The target is the sulfur carrier protein ThiS.

Target sequence: MTALPTEPTEPNEPNGPTETISVNGEPRPLAPGTTVAALVATMTSASKGVAVAVNEDVVPRSLWPDTVLGAGDRVEVLTAVQGG

Starting minibinder sequence: NLLRRLRRRLLANILDFFDVVQEYIDSKEEEKVAEEIIKNFFRALRGPYKEALKKIEKNVNKIEKLIKKSKDKRKRKEVLKELKKIKKMIKELQ

Co-folded model of the target and the binder:
Amino acid sequence: MTALPTEPTEPNEPNGPTETISVNGEPRPLAPGTTVAALVATMTSASKGVAVAVNEDVVPRSLWPDTVLGAGDRVEVLTAVQGG
Amino acid sequence: NLLRRLRRRLLANILDFFDVVQEYIDSKEEEKVAEEIIKNFFRALRGPYKEALKKIEKNVNKIEKLIKKSKDKRKRKEVLKELKKIKKMIKELQ
């Protein structure tokens, strides 16, 4: 009748991702080493008409593959096809 | 739906301007001003847009002066075209 501990902690295989970022104001778990390019690919197939800022700094398109996201980063992704 | 129309105008201009900055902006001074414009577009999309539009207008006037000094005719043509679109948007939203 006593509730057991709900979740064991495993050092090598966590139940969730190891890092949390914010994307357009919503918390998201993200695997370590995830780049801006990888994040954008999960959100849109378009490569033009997309703007990205990390921690209020604009990230040029050429740097998306080399910009690594980490815990606490605040990411904003804008596309022309956001219809409201 | 005036707010939705405002948001669409802001989005179109930020994305077009961002593309032009990626293609043509090549000096540290110009980059700094362009970044302020883009930051205030992001800020305007969050809600209190009137103050952000004032900052955009100020920085558009500033970068326009810098771009007019450029000897690169294609850069002047393409960047000034986008700046004119932003000025038109600001005038219409005021």
């Amino acid at each position: 009748m006593t509730a057991l501990p709900t979740e064991p902690t495993e050092p090598n295989e966590p139940n969730g991702p190891t890092e949390t970022i914010s994307v357009n104001g919503e918390p998201r778990p993200l695997a370590p080493g995830t780049t801006v390019a990888a994040l954008v690919a999960t959100m849109t197939s378009a490569s033009k008409g997309v703007a990205v800022a990390v921690n209020e700094d604009v990230v040029p398109r050429s740097l998306w593959p080399d910009t690594v996201l980490g815990a606490g980063d605040r990411v904003e992704v804008l596309t022309a096809v956001q219809g409201g | 739906n005036l707010l939705r129309r405002l948001r669409r105008r802001l989005l179109a201009n930020i994305l077009d301007f961002f593309d032009v900055v990626q293609e043509y902006i090549d000096s540290k001074e110009e980059e700094k001003v362009a970044e302020e414009i883009i930051k205030n577009f992001f800020r305007a999309l969050r809600g209190p847009y009137k103050e952000a539009l004032k900052k955009i207008e100020k920085n558009v006037n500033k970068i326009e002066k810098l771009i007019k000094k450029s000897k690169d005719k294609r850069k002047r043509k393409e960047v000034l075209k986008e700046l004119k679109k932003i000025k038109k948007m600001i005038k219409e939203l005021q």

All structures and outcomes here are computed predictions of interface quality, untested by experiment.

What happens on changing the binder's aspartate 19 to glutamine? Asp19 forms a salt bridge with the target's Arg61. The mutation is predicted to impair binding, so the starting design remains the incumbent. The mutant cannot be placed reliably on the target, but losing the charge that pairs with Arg61 is a plausible cause.

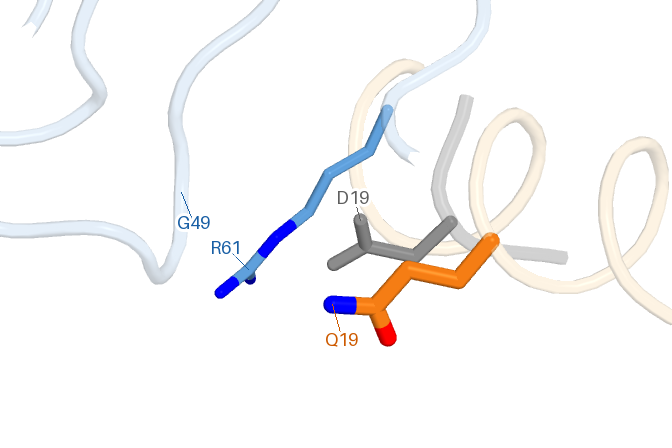
Aspartate 19 to glutamine, with the old side chain in gray, the new one in orange, and target Gly49 and Arg61 in blue. Only one of the repeated predictions is pictured each time, with dashes for its possible hydrogen bonds; only those that persist from model to model count as bonds in the text.

What about phenylalanine 42 to methionine, in the binder's second helix? Phe42 rests against target Ala51, Ala53, Glu76 and Leu78, all in strands. Predicted affinity rises sharply, and this mutant becomes the incumbent. Met42 keeps these contacts except Ala51, which binder Ile38 now reaches. Binder Asp19 also meets target Lys48 and binder Glu35 meets target Val58, while binder Gln22 leaves target Pro60. A slimmer, flexible side chain may let the helices settle more easily against the strands.

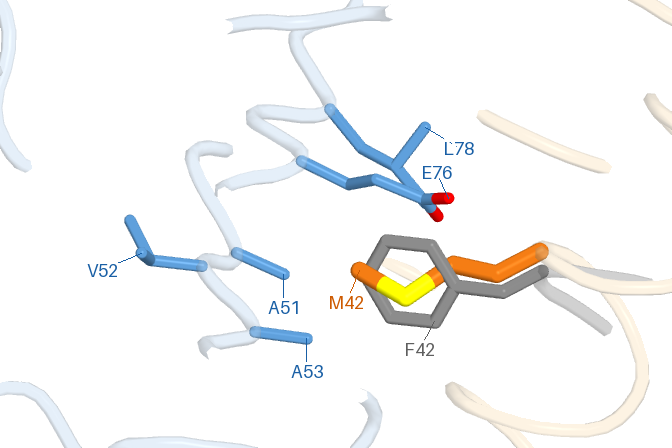
Phenylalanine 42 to methionine, with target Ala51, Val52, Ala53, Glu76 and Leu78.

How do leucine 11 to lysine, methionine 42 to phenylalanine and arginine 43 to lysine fare together? On the target, Leu11 touches Leu78, Met42 touches Ala53, Glu76 and Leu78, and Arg43 only grazes Glu56. The mutant is about level by the score, and the incumbent stays. Lys11 hydrogen-bonds to the backbone of target Thr79, Phe42 spreads across the strands, and Lys43 has no lasting partner. Since phenylalanine was much poorer before, the other mutations may be compensating for it.

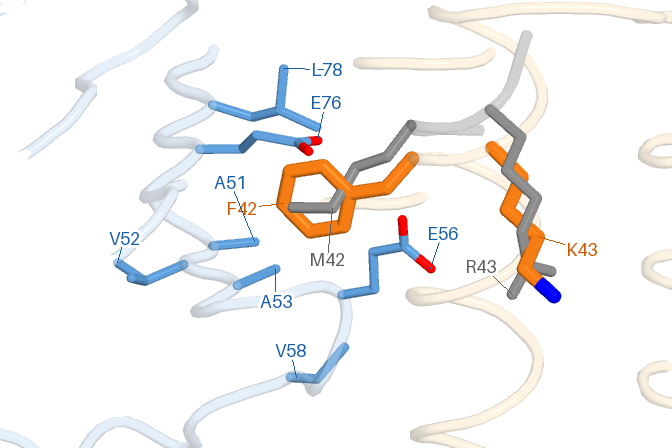
Methionine 42 to phenylalanine and arginine 43 to lysine, with target residues including Ala53, Glu56, Glu76 and Leu78.

What follows from changing glutamate 31 to arginine? Binder Glu31 only brushes target Pro60. The modelled interaction gets much weaker. Arg31 is just as marginal a contact, but the salt bridge between binder Asp19 and target Arg61 disappears. That loss may matter, though the local contacts do not explain how it arises.

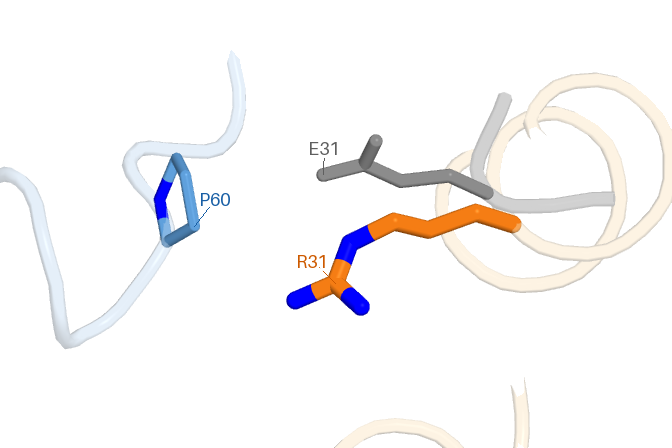
Glutamate 31 to arginine, beside target Pro60.

How does the binder respond to changing methionine 42 to tryptophan? Met42 lies against target Ala53, Glu76 and Leu78. The mutant is far inferior by the score. Trp42 adds target Ala51 and Val52, but binder Ile38 loses target Val58. The bulky ring probably disturbs the neighboring fit, so touching more residues need not help.

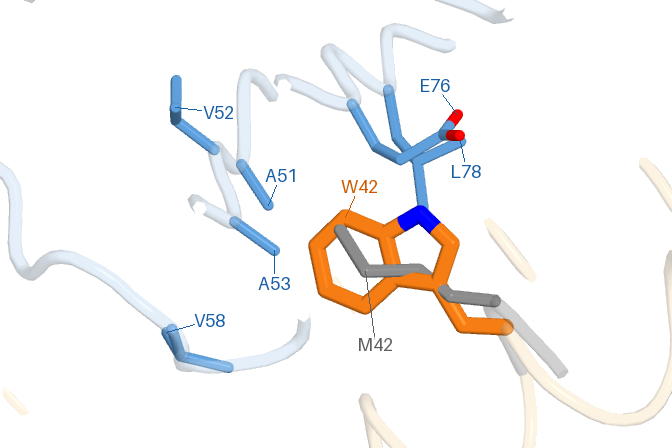
Methionine 42 to tryptophan, with target Ala51, Val52, Ala53, Val58, Glu76 and Leu78.

What does leucine 11 to tyrosine do in the binder's first helix? Leu11 makes a hydrophobic contact with target Leu78. Predicted affinity falls steeply, and no dependable bound arrangement emerges. A large, rigid ring may fit poorly where leucine, or the flexible lysine tried earlier, can be accommodated.

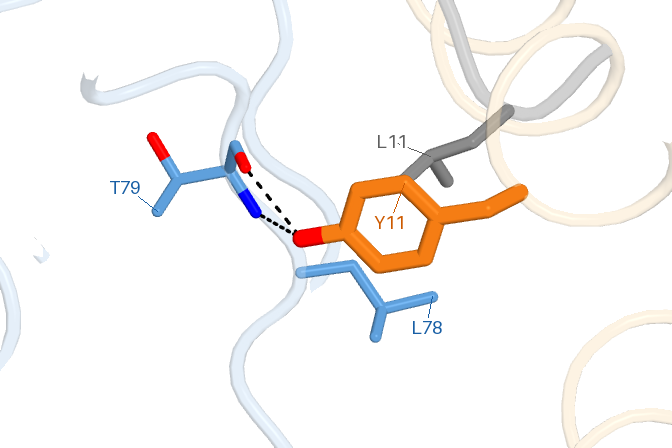
Leucine 11 to tyrosine, with target Leu78 and Thr79.

What comes of combining glutamate 30 to threonine, isoleucine 38 to leucine and lysine 39 to glutamine? Binder Glu30 has no regular target contact, Ile38 touches target Ala51 and Val58, and Lys39 lies along target Val58 while forming a salt bridge with target Asp57. The combination is predicted to impair binding greatly, and the mutant's placement is uncertain. A lost charge pair or altered packing could be responsible, but no single mutation can be blamed.

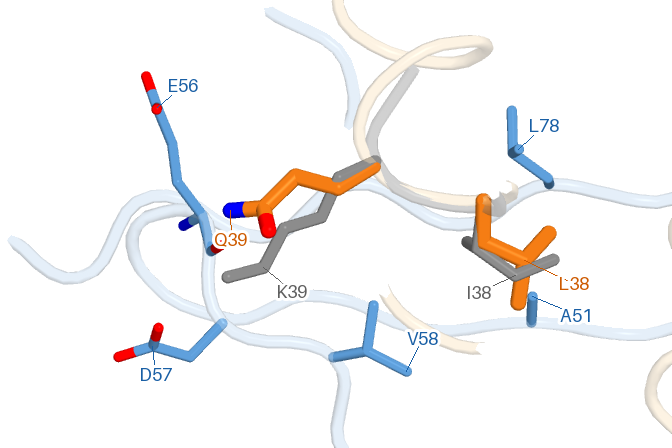
Lysine 39 to glutamine and isoleucine 38 to leucine, overlaid on the incumbent's pose near target Ala51, Asp57 and Val58.

What is the effect of changing arginine 46 to glutamate? Binder Arg46 forms salt bridges with target Glu56 and Glu76. The modelled interaction becomes far weaker. Glu46 puts a negative charge near both acids, and binder Leu15 loses target Ala80. Replacing attraction with repulsion is the likely cause.

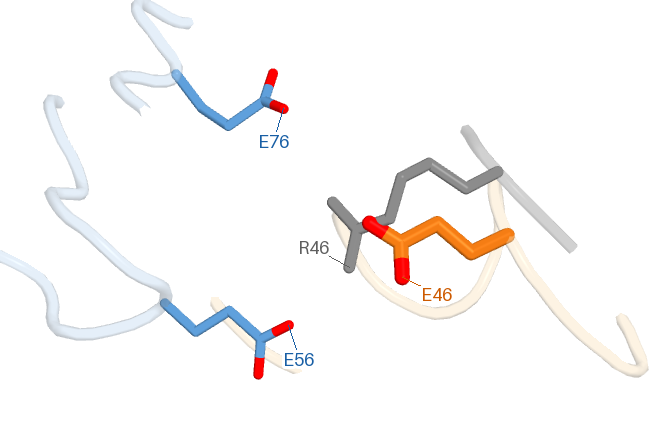
Arginine 46 to glutamate, with target Glu56 and Glu76.

How does phenylalanine 18 to tryptophan compare? In the incumbent, Phe18 touches target Val58. The mutation is predicted to improve binding and joins Met42 in the new incumbent. Trp18 spans target Ala51, Val58 and Pro60. Binder Leu15, Phe41 and Met42 gain target Val50, Leu78 and Ala51 respectively, although binder Ile38 gives up Ala51. The broader ring seems to cover this nonpolar patch more fully.

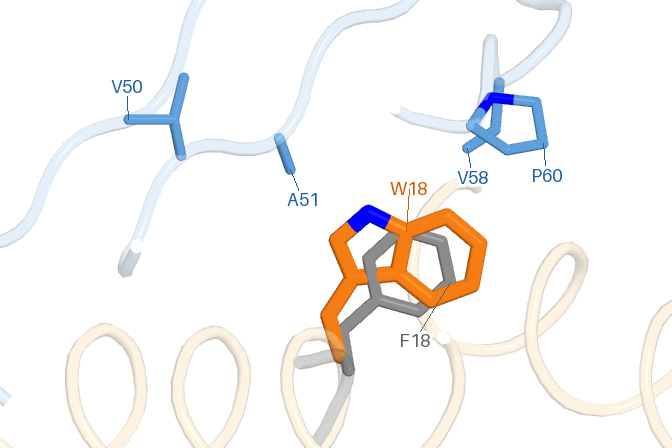
Phenylalanine 18 to tryptophan, with target Val50, Ala51, Val58 and Pro60.

And leucine 15 to phenylalanine? Binder Leu15 nestles among target Gly49, Val50, Ala51, Leu78, Thr79 and Ala80. Predicted affinity falls sharply. Phe15 touches the same residues, and binder Arg46 even adds packing against target Glu76, so the contacts do not explain the result. The site may suit leucine's shape better than a flat ring.

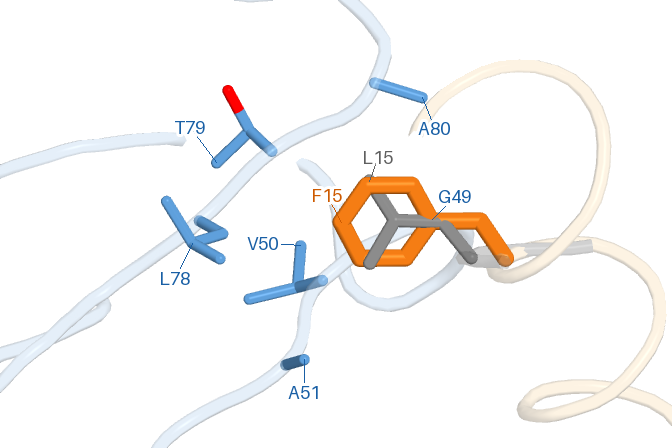
Leucine 15 to phenylalanine, amid target Gly49, Val50, Ala51, Leu78, Thr79 and Ala80.

What happens with aspartate 19 to leucine, glutamate 35 to phenylalanine and phenylalanine 41 to valine? Binder Asp19 now touches the target's Lys48, hydrogen-bonds to its Gly49 backbone and pairs with its Arg61. Binder Glu35 and Phe41 touch target Val58 and Leu78 respectively. This mutant is far inferior by the score and has no trustworthy modelled placement. Removing Asp19's polar bonds is a reasonable suspect, given the glutamine result, but the other mutations may contribute.

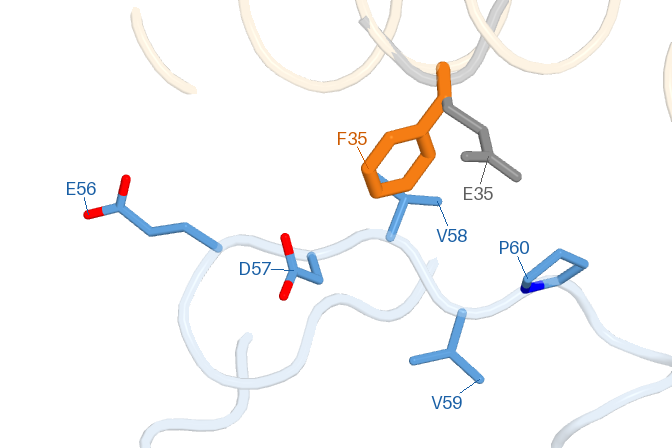
Glutamate 35 to phenylalanine, overlaid on the incumbent's pose beside target Glu56 through Pro60.

What does changing glutamine 22 to glutamate bring? Binder Gln22 leans on target Arg61 and hydrogen-bonds to its backbone. The modelled interaction gets weaker. Glu22 keeps the hydrogen bond but loses the packing and forms no salt bridge, while binder Met42 loses target Glu76. The neutral amide apparently fits better, despite the positive charge nearby.

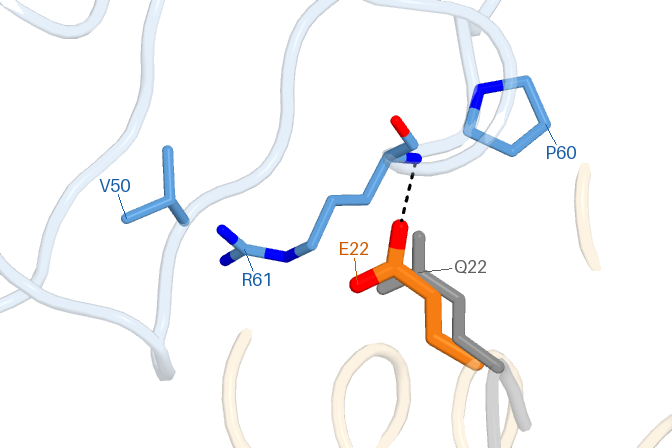
Glutamine 22 to glutamate, with target Val50, Pro60 and Arg61.

How does aspartate 19 to glutamate turn out? Binder Asp19 engages target Lys48, the Gly49 backbone and Arg61. The mutation is predicted to impair binding. Glu19 preserves all these interactions, yet binder Met42 loses target Glu76. The longer side chain may shift the binder a little, suggesting that reach matters here as well as charge.

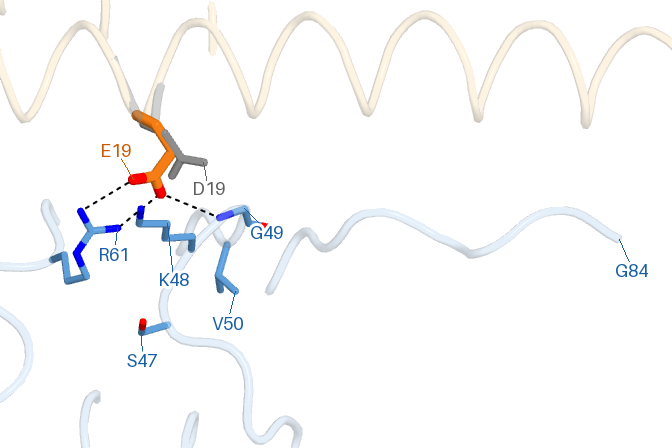
Aspartate 19 to glutamate, with target residues including Lys48, Gly49 and Arg61.

What about arginine 43 to histidine? In this incumbent, Arg43 forms a salt bridge with target Glu56. Predicted affinity is essentially unchanged, and the incumbent is kept. His43 hydrogen-bonds to Glu56, while binder Gln22 and Leu45 lose their packing against target Arg61 and Leu78 respectively. The position seems tolerant of different polar side chains.

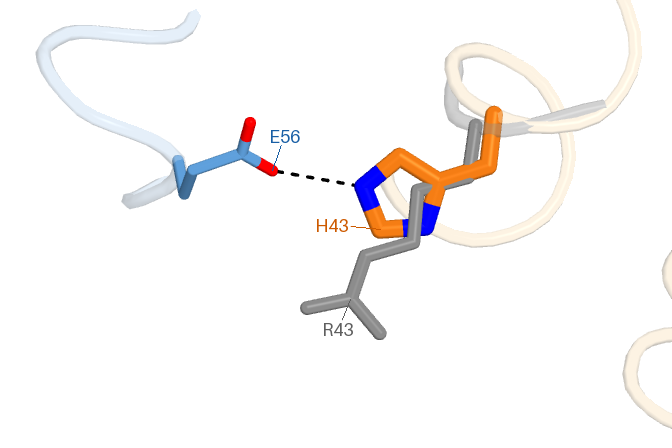
Arginine 43 to histidine, beside target Glu56.

Where do tryptophan 18 to phenylalanine, glutamine 22 to glutamate and glutamate 35 to leucine lead together? On the target, Trp18 covers Ala51, Val58 and Pro60, Gln22 holds Arg61, and Glu35 touches Val58. The modelled interaction gets much weaker. Phe18 trades target Pro60 for Val50, Glu22 touches Pro60 and Arg61 and keeps the backbone bond, and Leu35 stays on Val58. Binder Phe41 and Met42 lose target Leu78 and Glu76 respectively. Phe18 and Glu22 were each poorer in single comparisons, so their costs may add up; the effect of Leu35 is unresolved.

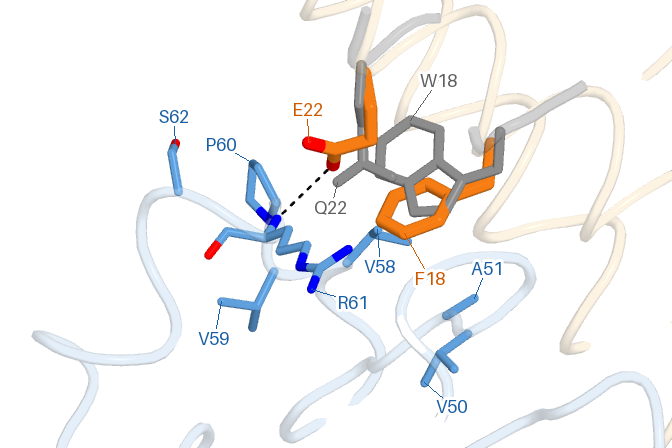
Tryptophan 18 to phenylalanine and glutamine 22 to glutamate, with target residues including Val50, Ala51, Val58, Pro60 and Arg61.

What results from changing glutamine 22 to tyrosine? Binder Gln22 both rests on target Arg61 and bonds to its backbone. The mutant is inferior by the score. Tyr22 still lies against Arg61 but lacks the hydrogen bond, and binder Met42 loses target Glu76. Packing alone appears not to replace glutamine's double role.

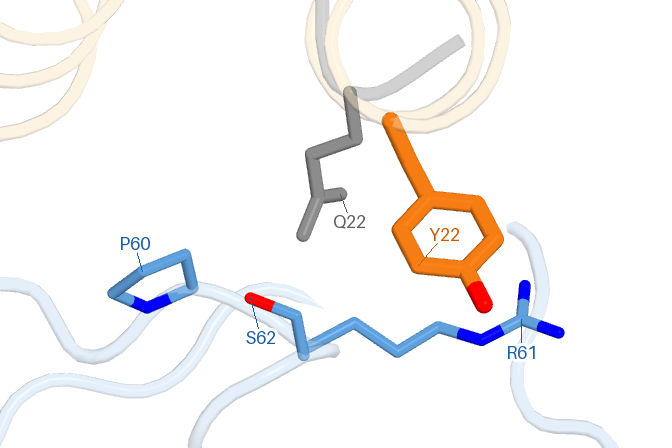
Glutamine 22 to tyrosine, with target Pro60, Arg61 and Ser62.

And glutamine 22 to arginine? The comparison is again with the binder's neutral amide against target Arg61. Predicted affinity falls a long way. Arg22 loses both the bond and the packing and brings its positive charge close to Arg61, and binder Met42 again leaves target Glu76. Repulsion probably explains why this costs more than glutamate or tyrosine.

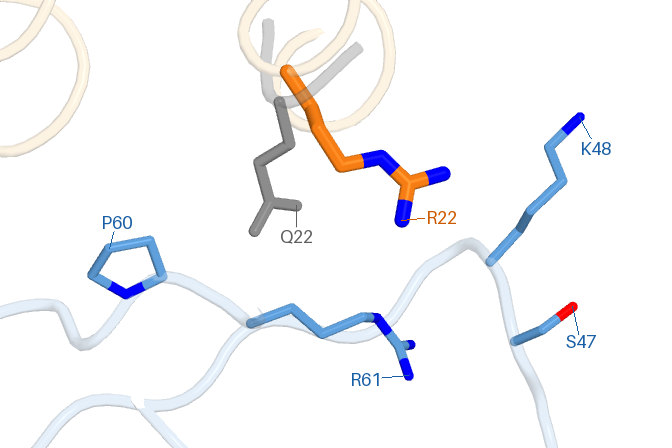
Glutamine 22 to arginine, with target Ser47, Lys48, Pro60 and Arg61.

How does a mutant combining glutamate 35 to lysine, phenylalanine 41 to leucine and leucine 45 to glutamine fare? Binder Glu35 touches target Val58, while Phe41 and Leu45 both meet target Leu78. The mutant is superior by the score and becomes the incumbent. Lys35 hydrogen-bonds to the Val58 backbone and lies along target Val58 and Pro60, and Leu41 and Gln45 both retain Leu78. Binder Glu23 gains a salt bridge with target Arg61, while binder Leu15 loses target Val50. The new polar bonds may account for the gain, but none of these mutations is tested alone.

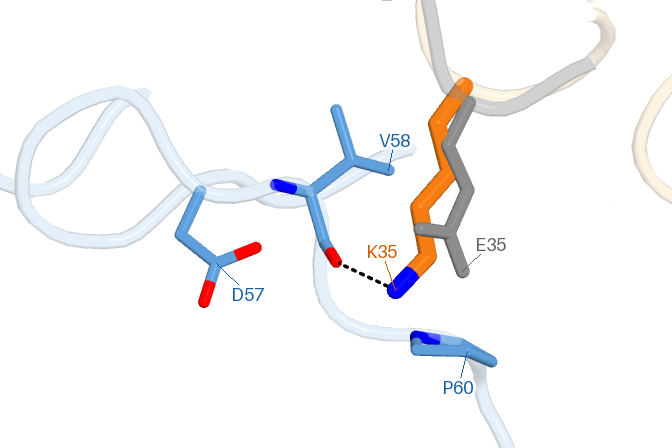
Glutamate 35 to lysine, with target Asp57, Val58 and Pro60.

This last mutant is the best design overall, with a confidently modelled interface and a predicted affinity far above that of the start. It carries forward Trp18, Lys35, Leu41, Met42 and Gln45.

Final sequence: NLLRRLRRRLLANILDFWDVVQEYIDSKEEEKVAKEIIKNLMRAQRGPYKEALKKIEKNVNKIEKLIKKSKDKRKRKEVLKELKKIKKMIKELQ

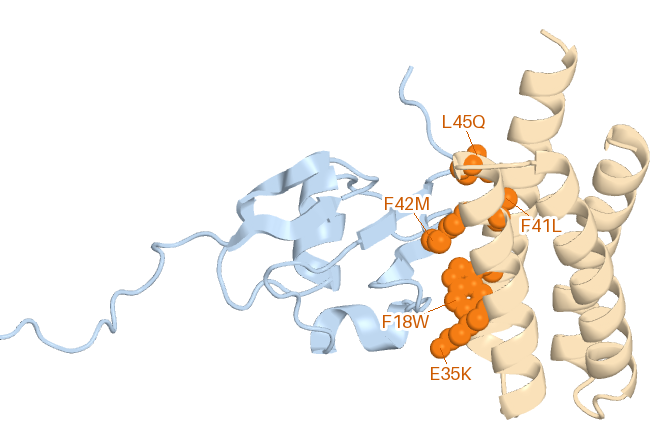
The whole final complex, with the target in pale blue, the binder in pale orange, and side chains that differ from the start as orange spheres.

Against ThiS, the predictions favor a binder that covers the nonpolar surface around target Ala51, Ala53, Val58, Pro60 and Leu78 with carefully sized side chains. On the binder, that means a broad tryptophan at 18, a flexible methionine at 42 and leucines at 11 and 15, supported by Ile38. Lys35, Leu41 and Gln45 are favored as a set.

Around this core, the predictions favor polar groups matched to their partners. Target Arg61 is best served by a short acidic aspartate at binder position 19 and a neutral, hydrogen-bonding glutamine at 22, with binder Glu23 supplying a further salt bridge. Target Glu76 calls for a positive side chain such as arginine at binder position 46, whereas position 43 looks more forgiving.

The binder changes they disfavor are aromatic rings at 11, 15 or 42, a longer or uncharged residue at 19, arginine at 31, and like charges facing the target's own, as with arginine at 22 or glutamate at 46.